Student: How does a binder grip a site where greasy side chains lie among lysines? That is the problem posed by this lipocalin/cytosolic fatty-acid binding domain-containing protein from Bursaphelenchus.

The target is: MAVELNDKQKLLLGEWKLESSENFDNYMKEIGIGLLKRKAGAVTKPNLKLSFDGTEWKVQVISTFKNDEWHFKLNEKARHHTIDGREFYIVAELTDDGKMIERQSNVEGDNSVTSVITRWVDEQGRLVAHMKANNVEAYRYYVRA

The starting binder, a 76-residue minibinder, is: SEEERFQRLERINDALAARLRVVLERMDALERGMRAAGDEESEEYQFYQGEYEALEPIINRLRDAILFVISLAPNN

Backbone model:
Amino acid sequence: MAVELNDKQKLLLGEWKLESSENFDNYMKEIGIGLLKRKAGAVTKPNLKLSFDGTEWKVQVISTFKNDEWHFKLNEKARHHTIDGREFYIVAELTDDGKMIERQSNVEGDNSVTSVITRWVDEQGRLVAHMKANNVEAYRYYVRA
Amino acid sequence: SEEERFQRLERINDALAARLRVVLERMDALERGMRAAGDEESEEYQFYQGEYEALEPIINRLRDAILFVISLAPNN
Repeated sequence: MAVELNDKQKLLLGEWKLESSENFDNYMKEIGIGLLKRKAGAVTKPNLKLSFDGTEWKVQVISTFKNDEWHFKLNEKARHHTIDGREFYIVAELTDDGKMIERQSNVEGDNSVTSVITRWVDEQGRLVAHMKANNVEAYRYYVRA
Repeated sequence: SEEERFQRLERINDALAARLRVVLERMDALERGMRAAGDEESEEYQFYQGEYEALEPIINRLRDAILFVISLAPNN
């Protein structure tokens, strides 16, 4: 029932502020985000908060335009309605070396491009988010808020 | 034409985003000022806080304007 996190997994917890990105515009293009939304979003530096209550994980995104929040139990299908208007099933797994892997799949009747999003804390203490959709990969780097 | 309309929307979006960036940078500097002052009851802290609070309506108006411009674009 309650899951105990190891030291590497615990590093994910807390509040993080976006510092920089690599190839994020191309990733947003690949998943269908329009030019005006991409340009507007590029000037913001959202916060990301990860928390765990012993059973469920919660991810919160706080940004200038909209906030997002979703919940999941590891290895169970959950439903997430994204801030940009897309909807997916997600299944998240958490590896022993502290990587949270979120895999999207389509809801019925939807053909939106799906992503795999992997988050971990690197040796510099940054939270790294790696996003892959089709053949396009991007990174976002966060520092503790 | 549709292309000319989109180009005008893009120019407006660019101008609003540039102004949003400037205001956000100023708010970040004010937050640093509040943190450096430390004491929430000090005149210095309250000055930075007042300046910060004065910018919030501007952020809200810029956000709303940008969202409106985006809503006029055909899925872009």

Tutor: It has to cover nonpolar surface without stranding charges. Nothing here has been made or tested, so structures and outcomes alike are computed. Each mutant is built on and compared with the incumbent, the best design so far. We give binder residues by position, while labels such as L36 always mean the target.

Student: Take E to D at position 10, D to T at 28, R to N at 63 and V to I at 69. The originals pair with K39 while touching L36, pair with K17, rest on F65 and graze L36, respectively. How does predicted binding change?

Tutor: It erodes sharply, leaving no reliable pose. Shortening one acid and removing another may undo both salt bridges.

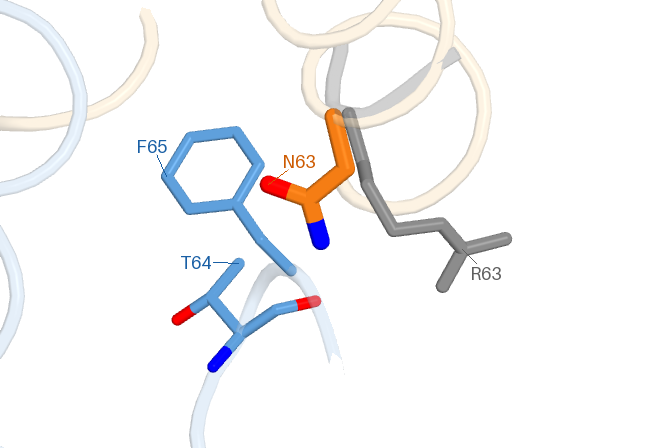
R to N at position 63 near target T64 and F65, overlaid on the incumbent's pose, with the old side chain gray, the new orange and target residues blue. Dashes in these pictures mark polar contacts in a single prediction; the discussion ignores those that don't recur across predictions.

Student: Next come N to I at position 13, D to Y at 14, L to Y at 24 and N to M at 76. Both asparagines hydrogen-bond to the L36 backbone, the aspartate pairs with K39, and the leucine brushes V43 and T64. Is this a weaker binder?

Tutor: Yes, far weaker by prediction, with no dependable placement. Tyrosine cannot replace the charge facing K39, which may contribute.

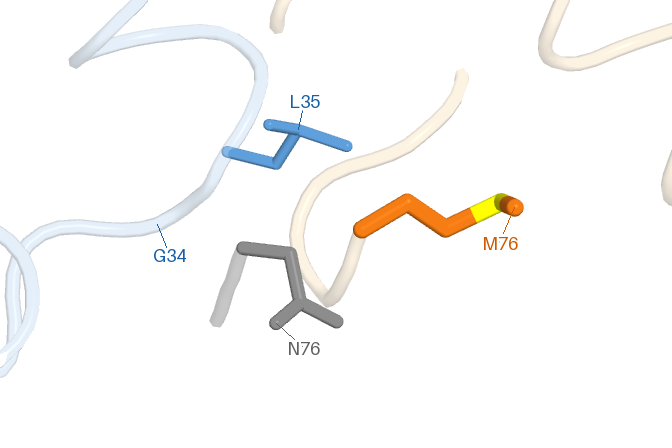
N to M at position 76, with target G34 and L35.

Student: What happens with F to V at position 6, R to W at 63, L to F at 67 and N to Y at 75? Position 6 covers L35 and L36, 63 and 67 meet F65, and 75 skims G34.

Tutor: Predicted binding plunges, and the pose is uncertain. Two new rings might crowd F65, while valine offers the leucines less cover.

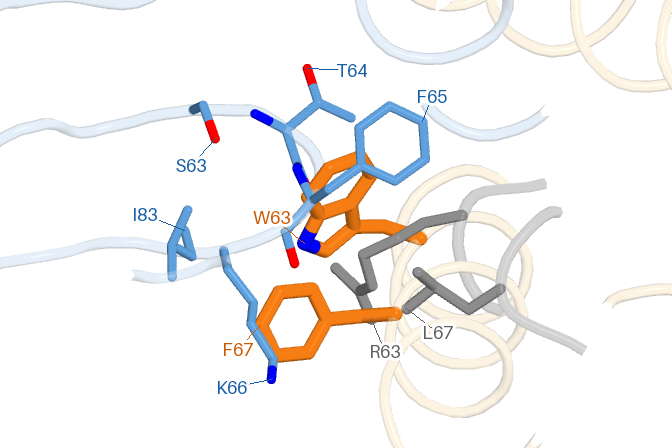
R to W at position 63 and L to F at 67, overlaid on the incumbent's pose near target T64 and F65.

Student: Does the binder become less sticky with L to P at position 9, E to A at 10, N to H at 13 and A to L at 17? The first three touch L36, 9 only faintly; 10 also pairs with K39, and 17 grazes K39 and V43.

Tutor: Yes, much less in the model, which finds no convincing pose. Proline may disrupt the first helix, and alanine cannot form a salt bridge.

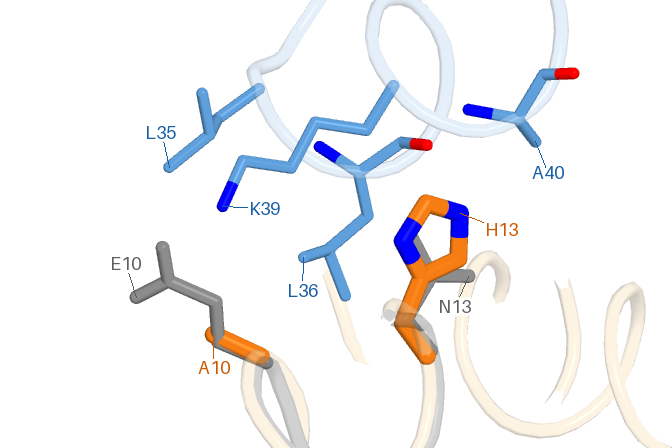
N to H at position 13 and E to A at 10, overlaid on the incumbent's pose near target L36 and K39.

Student: Is binding lost with A to L at position 17, R to K at 35, N to L at 60 and P to E at 74? Only the alanine reaches the target, just brushing K39 and V43.

Tutor: No, a gain is predicted, and this becomes the incumbent with all four substitutions. Leucine 17 nestles against K39, A40 and V43, and glutamate 74 forms a salt bridge with K37. Positions 35 and 60 stay clear. Added nonpolar cover and charge pairing probably outweigh a lost hydrogen bond from position 13. The same leucine appears in the previous mutant, so its companions matter.

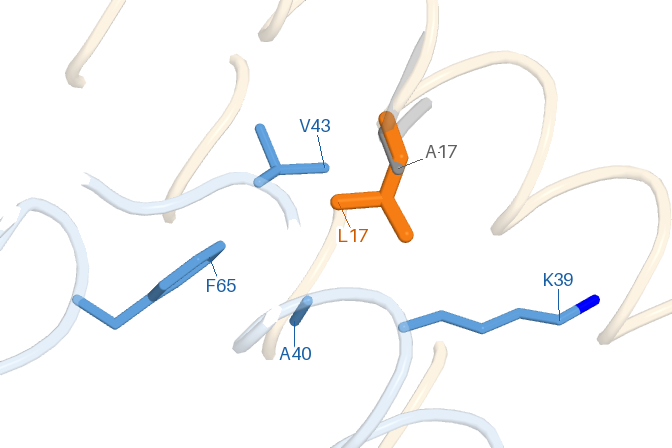
A to L at position 17, with target K39, A40, V43 and F65.

Student: Explain the effect of N to V at position 13, L to F at 17, I to L at 66 and E to R at 74. These currently meet L36, the K39–A40–V43 patch, F65 and K37, respectively.

Tutor: Modelled binding erodes badly, with no trustworthy pose. Arginine may repel K37, and phenylalanine may overfill the patch.

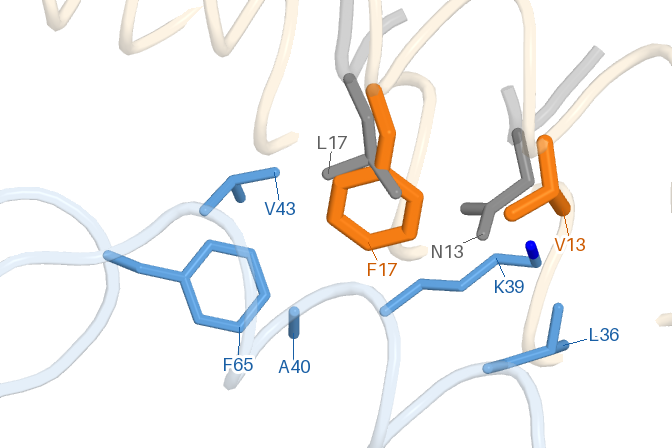
L to F at position 17 and N to V at 13, with target L36, K39, A40 and V43.

Student: Do R to E at position 21, R to I at 63, A to K at 73 and E to Q at 74 weaken it? The arginines lie against V43 and F65, the alanine skims L36, and the glutamate pairs with K37.

Tutor: Yes, greatly, by prediction, and its placement is unclear. Removing the acid and adding a lysine next door plausibly makes K37 a poor neighbor.

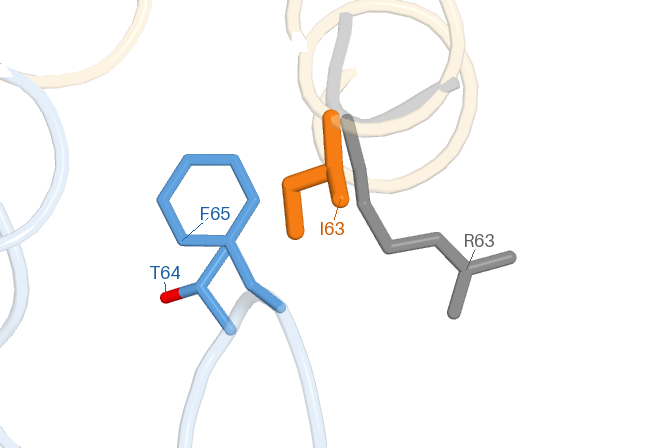
R to I at position 63, overlaid on the incumbent's pose near target T64 and F65.

Student: What about L to G at position 9, D to E at 28, E to K at 31 and I to D at 70? Position 9 grazes L36, 28 pairs with K17 and K45, 31 brushes K17, and 70 presses on L36 and K37.

Tutor: Expected binding falls steeply, without a settled pose. Aspartate against L36 would be costly to strip of water, and glycine tends to loosen helices.

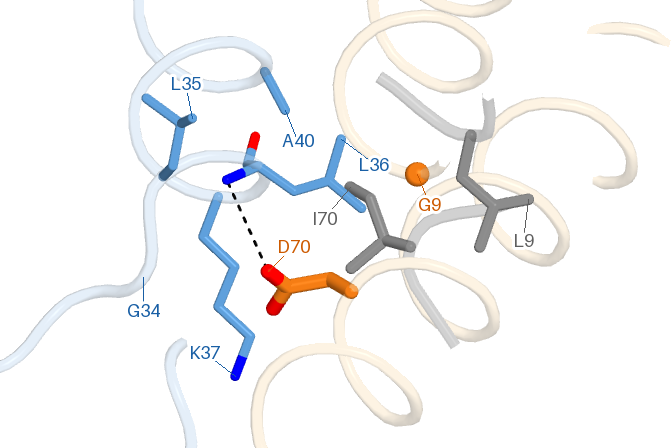
I to D at position 70 and L to G at 9, with target L35, L36 and K37.

Student: Is it less sticky with N to A at position 13, M to Q at 27, E to G at 41 and I to M at 66? Position 13 touches L36 and 66 touches F65; the others have no lasting contact.

Tutor: No, it is predicted to be stickier, and all four substitutions enter the new incumbent. Alanine still meets L36, methionine spans L36 and F65, and glutamate 10 now also lies along K39. Positions 27 and 41 remain uninvolved. Flexible methionine may link the two greasy spots, though its share cannot be separated.

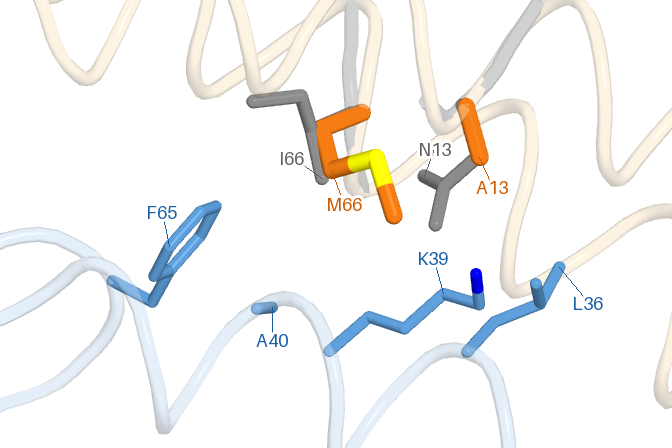
I to M at position 66 and N to A at 13, with target L36, K39, A40 and F65.

Student: Is binding lost with L to K at position 17, L to Y at 20, V to I at 69 and I to E at 70? Both leucines contact V43, with 20 also reaching T64 and F65. Position 70 meets L36 and K37, and 69 skims L36.

Tutor: Yes, the computed decline is large, and no pose is credible. Two charges replacing nonpolar contacts are a likely burden.

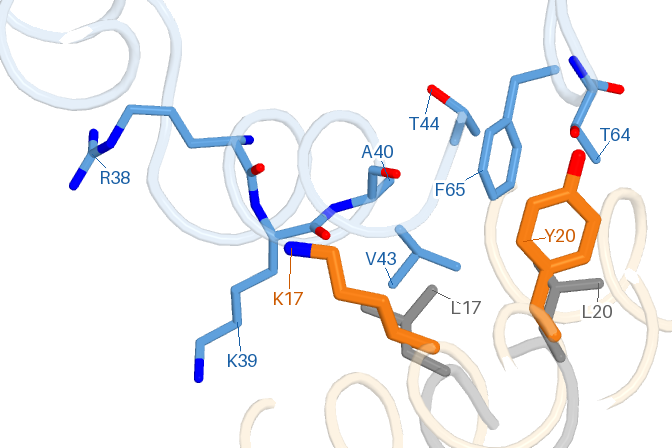
L to K at position 17 and L to Y at 20, overlaid on the incumbent's pose near target K39, V43 and F65.

Student: Describe the effect of F to N at position 6, L to Q at 24, D to E at 28 and E to P at 74. The first covers L35 and L36, the second touches T64, and the acids pair with K17 and K37.

Tutor: Predicted binding erodes. Glutamine hydrogen-bonds to T64, but positions 6 and 74 disengage and 28 merely brushes K45. Positions 10 and 13 leave L36, though 10 picks up L35, and 21 leaves V43. One hydrogen bond apparently cannot repay the lost packing and salt bridges.

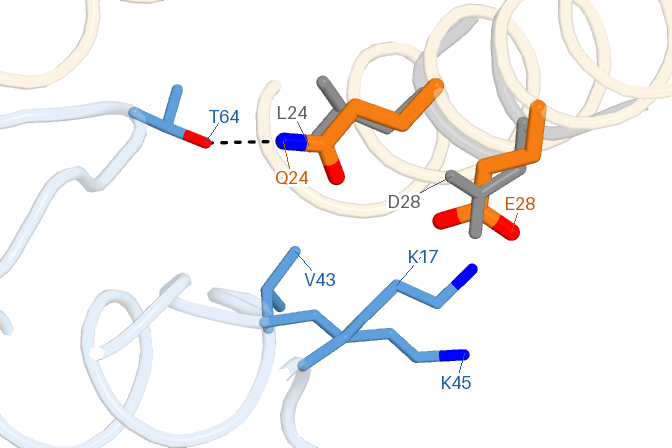
L to Q at position 24 and D to E at 28, with target K17, K45 and T64.

Student: Do E to A at position 3, R to K at 21, E to A at 44 and F to V at 68 make a weaker binder? Only the arginine has a steady partner, V43.

Tutor: No, predicted binding is about unchanged, and the incumbent stays. Lysine only grazes V43 and the others remain off the target, suggesting that these positions have some latitude.

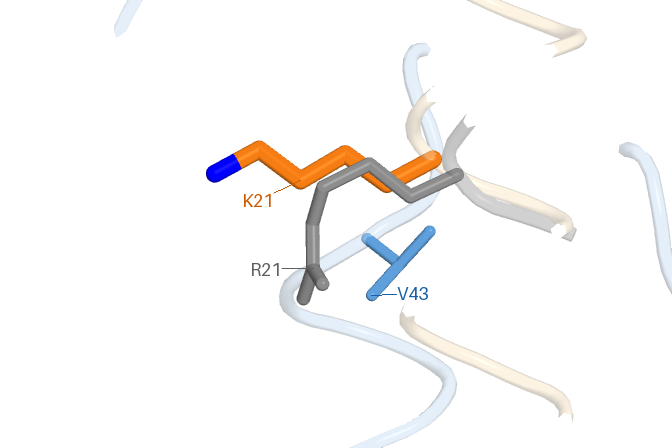
R to K at position 21, with target V43.

Student: What follows from D to Q at position 14, L to S at 20, L to A at 67 and V to I at 69? The aspartate pairs with K39, both leucines rest on F65, and the valine grazes L36.

Tutor: Binding likely drops a long way, and the model cannot place the binder securely. Smaller side chains probably leave F65 uncovered, while K39 loses a partner.

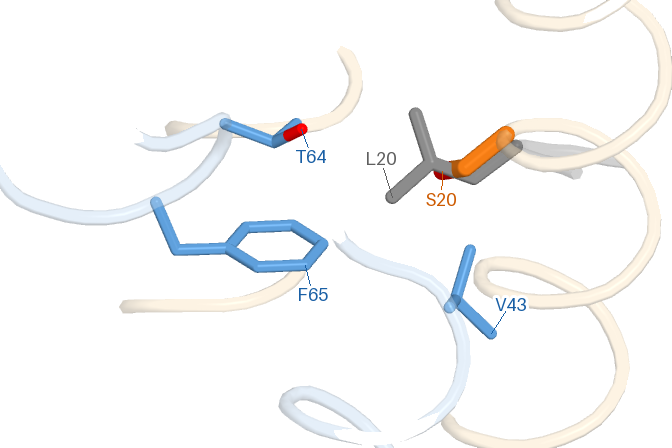
L to S at position 20, with target V43, T64 and F65.

Student: Is it less sticky with Q to M at position 27, D to E at 28, L to D at 30 and M to V at 66? Position 28 pairs with K17, 66 spans L36 and F65, and the others lack steady contacts.

Tutor: Yes, less sticky by prediction. Glutamate keeps the K17 bridge, but valine reaches only F65, and alanine 13 also loses L36. Thinner cover on L36 may be responsible, though aspartate 30 could unsettle the binder's own fold.

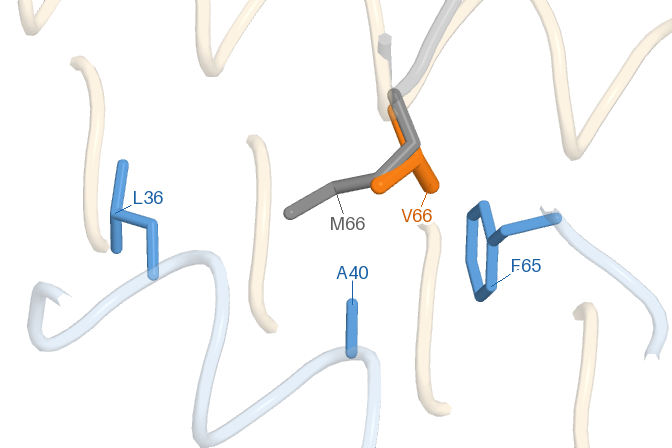
M to V at position 66, with target L36, A40 and F65.

Student: Is binding lost with L to M at position 17, L to R at 20, E to R at 31 and E to K at 74? The leucines flank V43, 31 brushes K17, and 74 pairs with K37.

Tutor: Yes, a severe decline is predicted, with the pose in doubt. Three new positive charges probably suit this lysine-rich surface poorly.

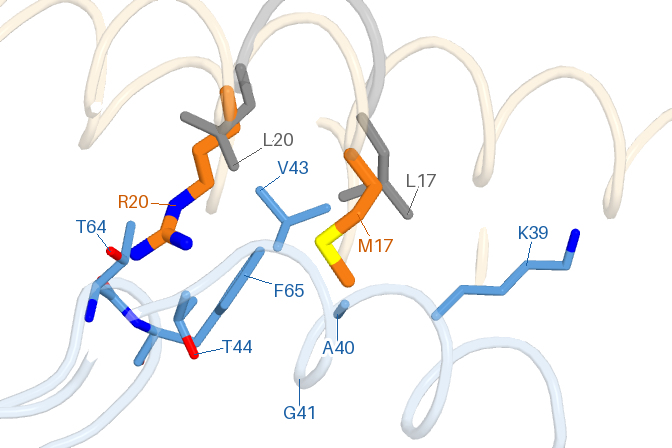
L to M at position 17 and L to R at 20, overlaid on the incumbent's pose near target K39, V43 and F65.

Student: How is binding affected by F to Y at position 6, R to H at 21, R to Y at 63 and L to I at 67? Position 6 covers L35 and L36, 21 meets V43, and 63 and 67 meet F65, with 63 also touching T64.

Tutor: It erodes heavily in the model, and no clear pose emerges. New rings and altered branching may fit badly, but the contacts do not identify a cause.

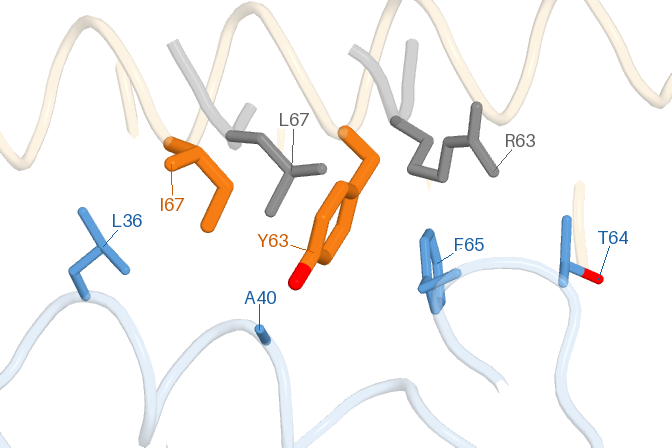
R to Y at position 63 and L to I at 67, with target L36, T64 and F65.

Student: Is it weaker with L to A at position 17, D to V at 28, R to V at 63 and L to V at 67? Position 17 fills the K39–A40–V43 patch, 28 pairs with K17, and the other two lean on F65.

Tutor: Yes, predicted to be much weaker, with no firm pose. The starting design manages with alanine 17, so losing the acid and shortening the contacts to F65 probably matter too.

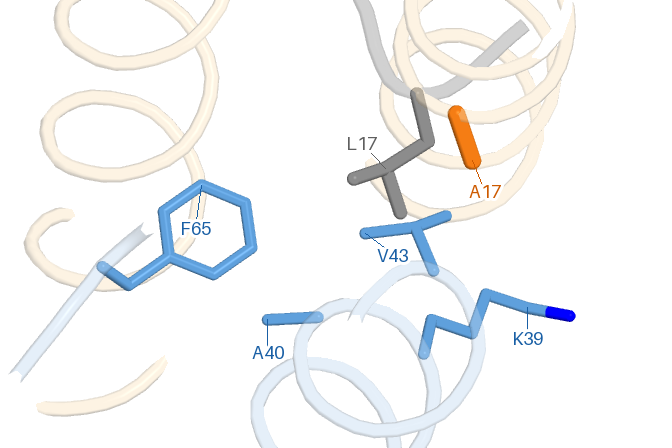
L to A at position 17, with target K39, A40, V43 and F65.

Student: What happens with E to M at position 10, L to W at 17, M to K at 66 and A to V at 73? Position 10 meets L36 and pairs with K39, 17 sits by A40, 66 spans L36 and F65, and 73 skims L36.

Tutor: Computed binding goes far down, and the placement is unreliable. Tryptophan may be too large, and lysine brings charge between two nonpolar residues.

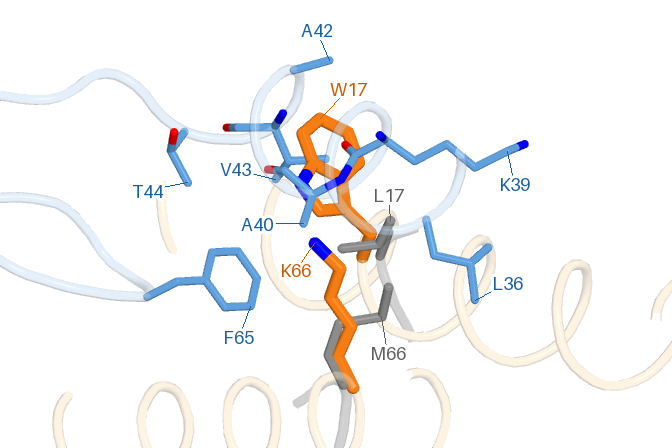
L to W at position 17 and M to K at 66, overlaid on the incumbent's pose near target L36, A40, V43 and F65.

Student: Does it become less sticky with E to R at position 2, A to L at 13, D to E at 28 and Q to E at 49? Alanine touches L36, aspartate pairs with K17, and the others have no steady partner.

Tutor: Yes, far less, by prediction. Leucine still touches L36, but methionine 66 no longer does, and glutamate 28 only grazes K45. Leucine may push the methionine away. Since glutamate 28 reaches K17 in an earlier mutant, its slip may reflect a shifted fit.

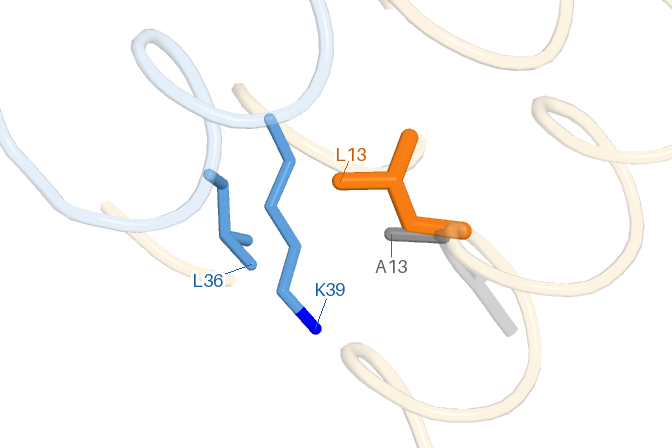
A to L at position 13, with target L36 and K39.

Student: Which design comes out best, and what does this target want?

Tutor: The incumbent, which has a confidently modelled interface and is predicted to bind far better than the start. It carries A to L at position 17, R to K at 35, N to L at 60 and P to E at 74, plus N to A at 13, M to Q at 27, E to G at 41 and I to M at 66.

Its sequence is: SEEERFQRLERIADALLARLRVVLERQDALERGMKAAGDEGSEEYQFYQGEYEALEPIILRLRDAMLFVISLAENN

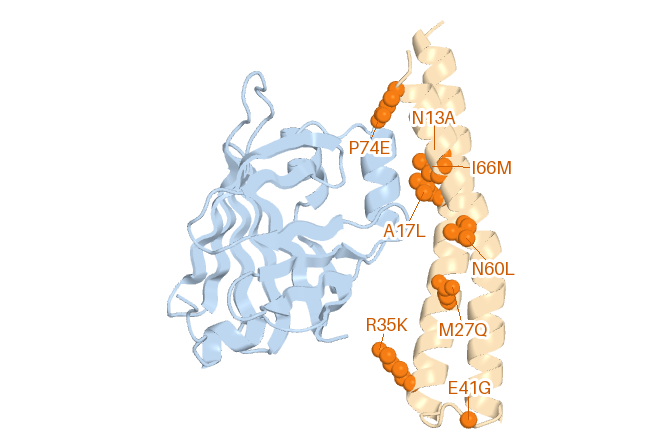
The whole final complex, with the target pale blue, the binder pale orange and side chains that differ from the start as orange spheres.

Tutor: Because substitutions come in groups, each preference is an inference. The predictions favor a nonpolar center. Around L36, that means phenylalanine at binder position 6, small alanine at 13, methionine at 66 and isoleucine at 70. Leucines at 17, 20, 24 and 67 cover A40, V43, T64 and F65, helped by arginine 63 and, less critically, arginine 21.

At the rim they favor acids: positions 10 and 14 for K39, 28 for K17 and 74 for K37. They disfavor removing or reversing those charges, putting charges in the nonpolar center, swapping its fitted side chains for bulkier rings or much shorter groups, and placing proline or glycine within the first helix.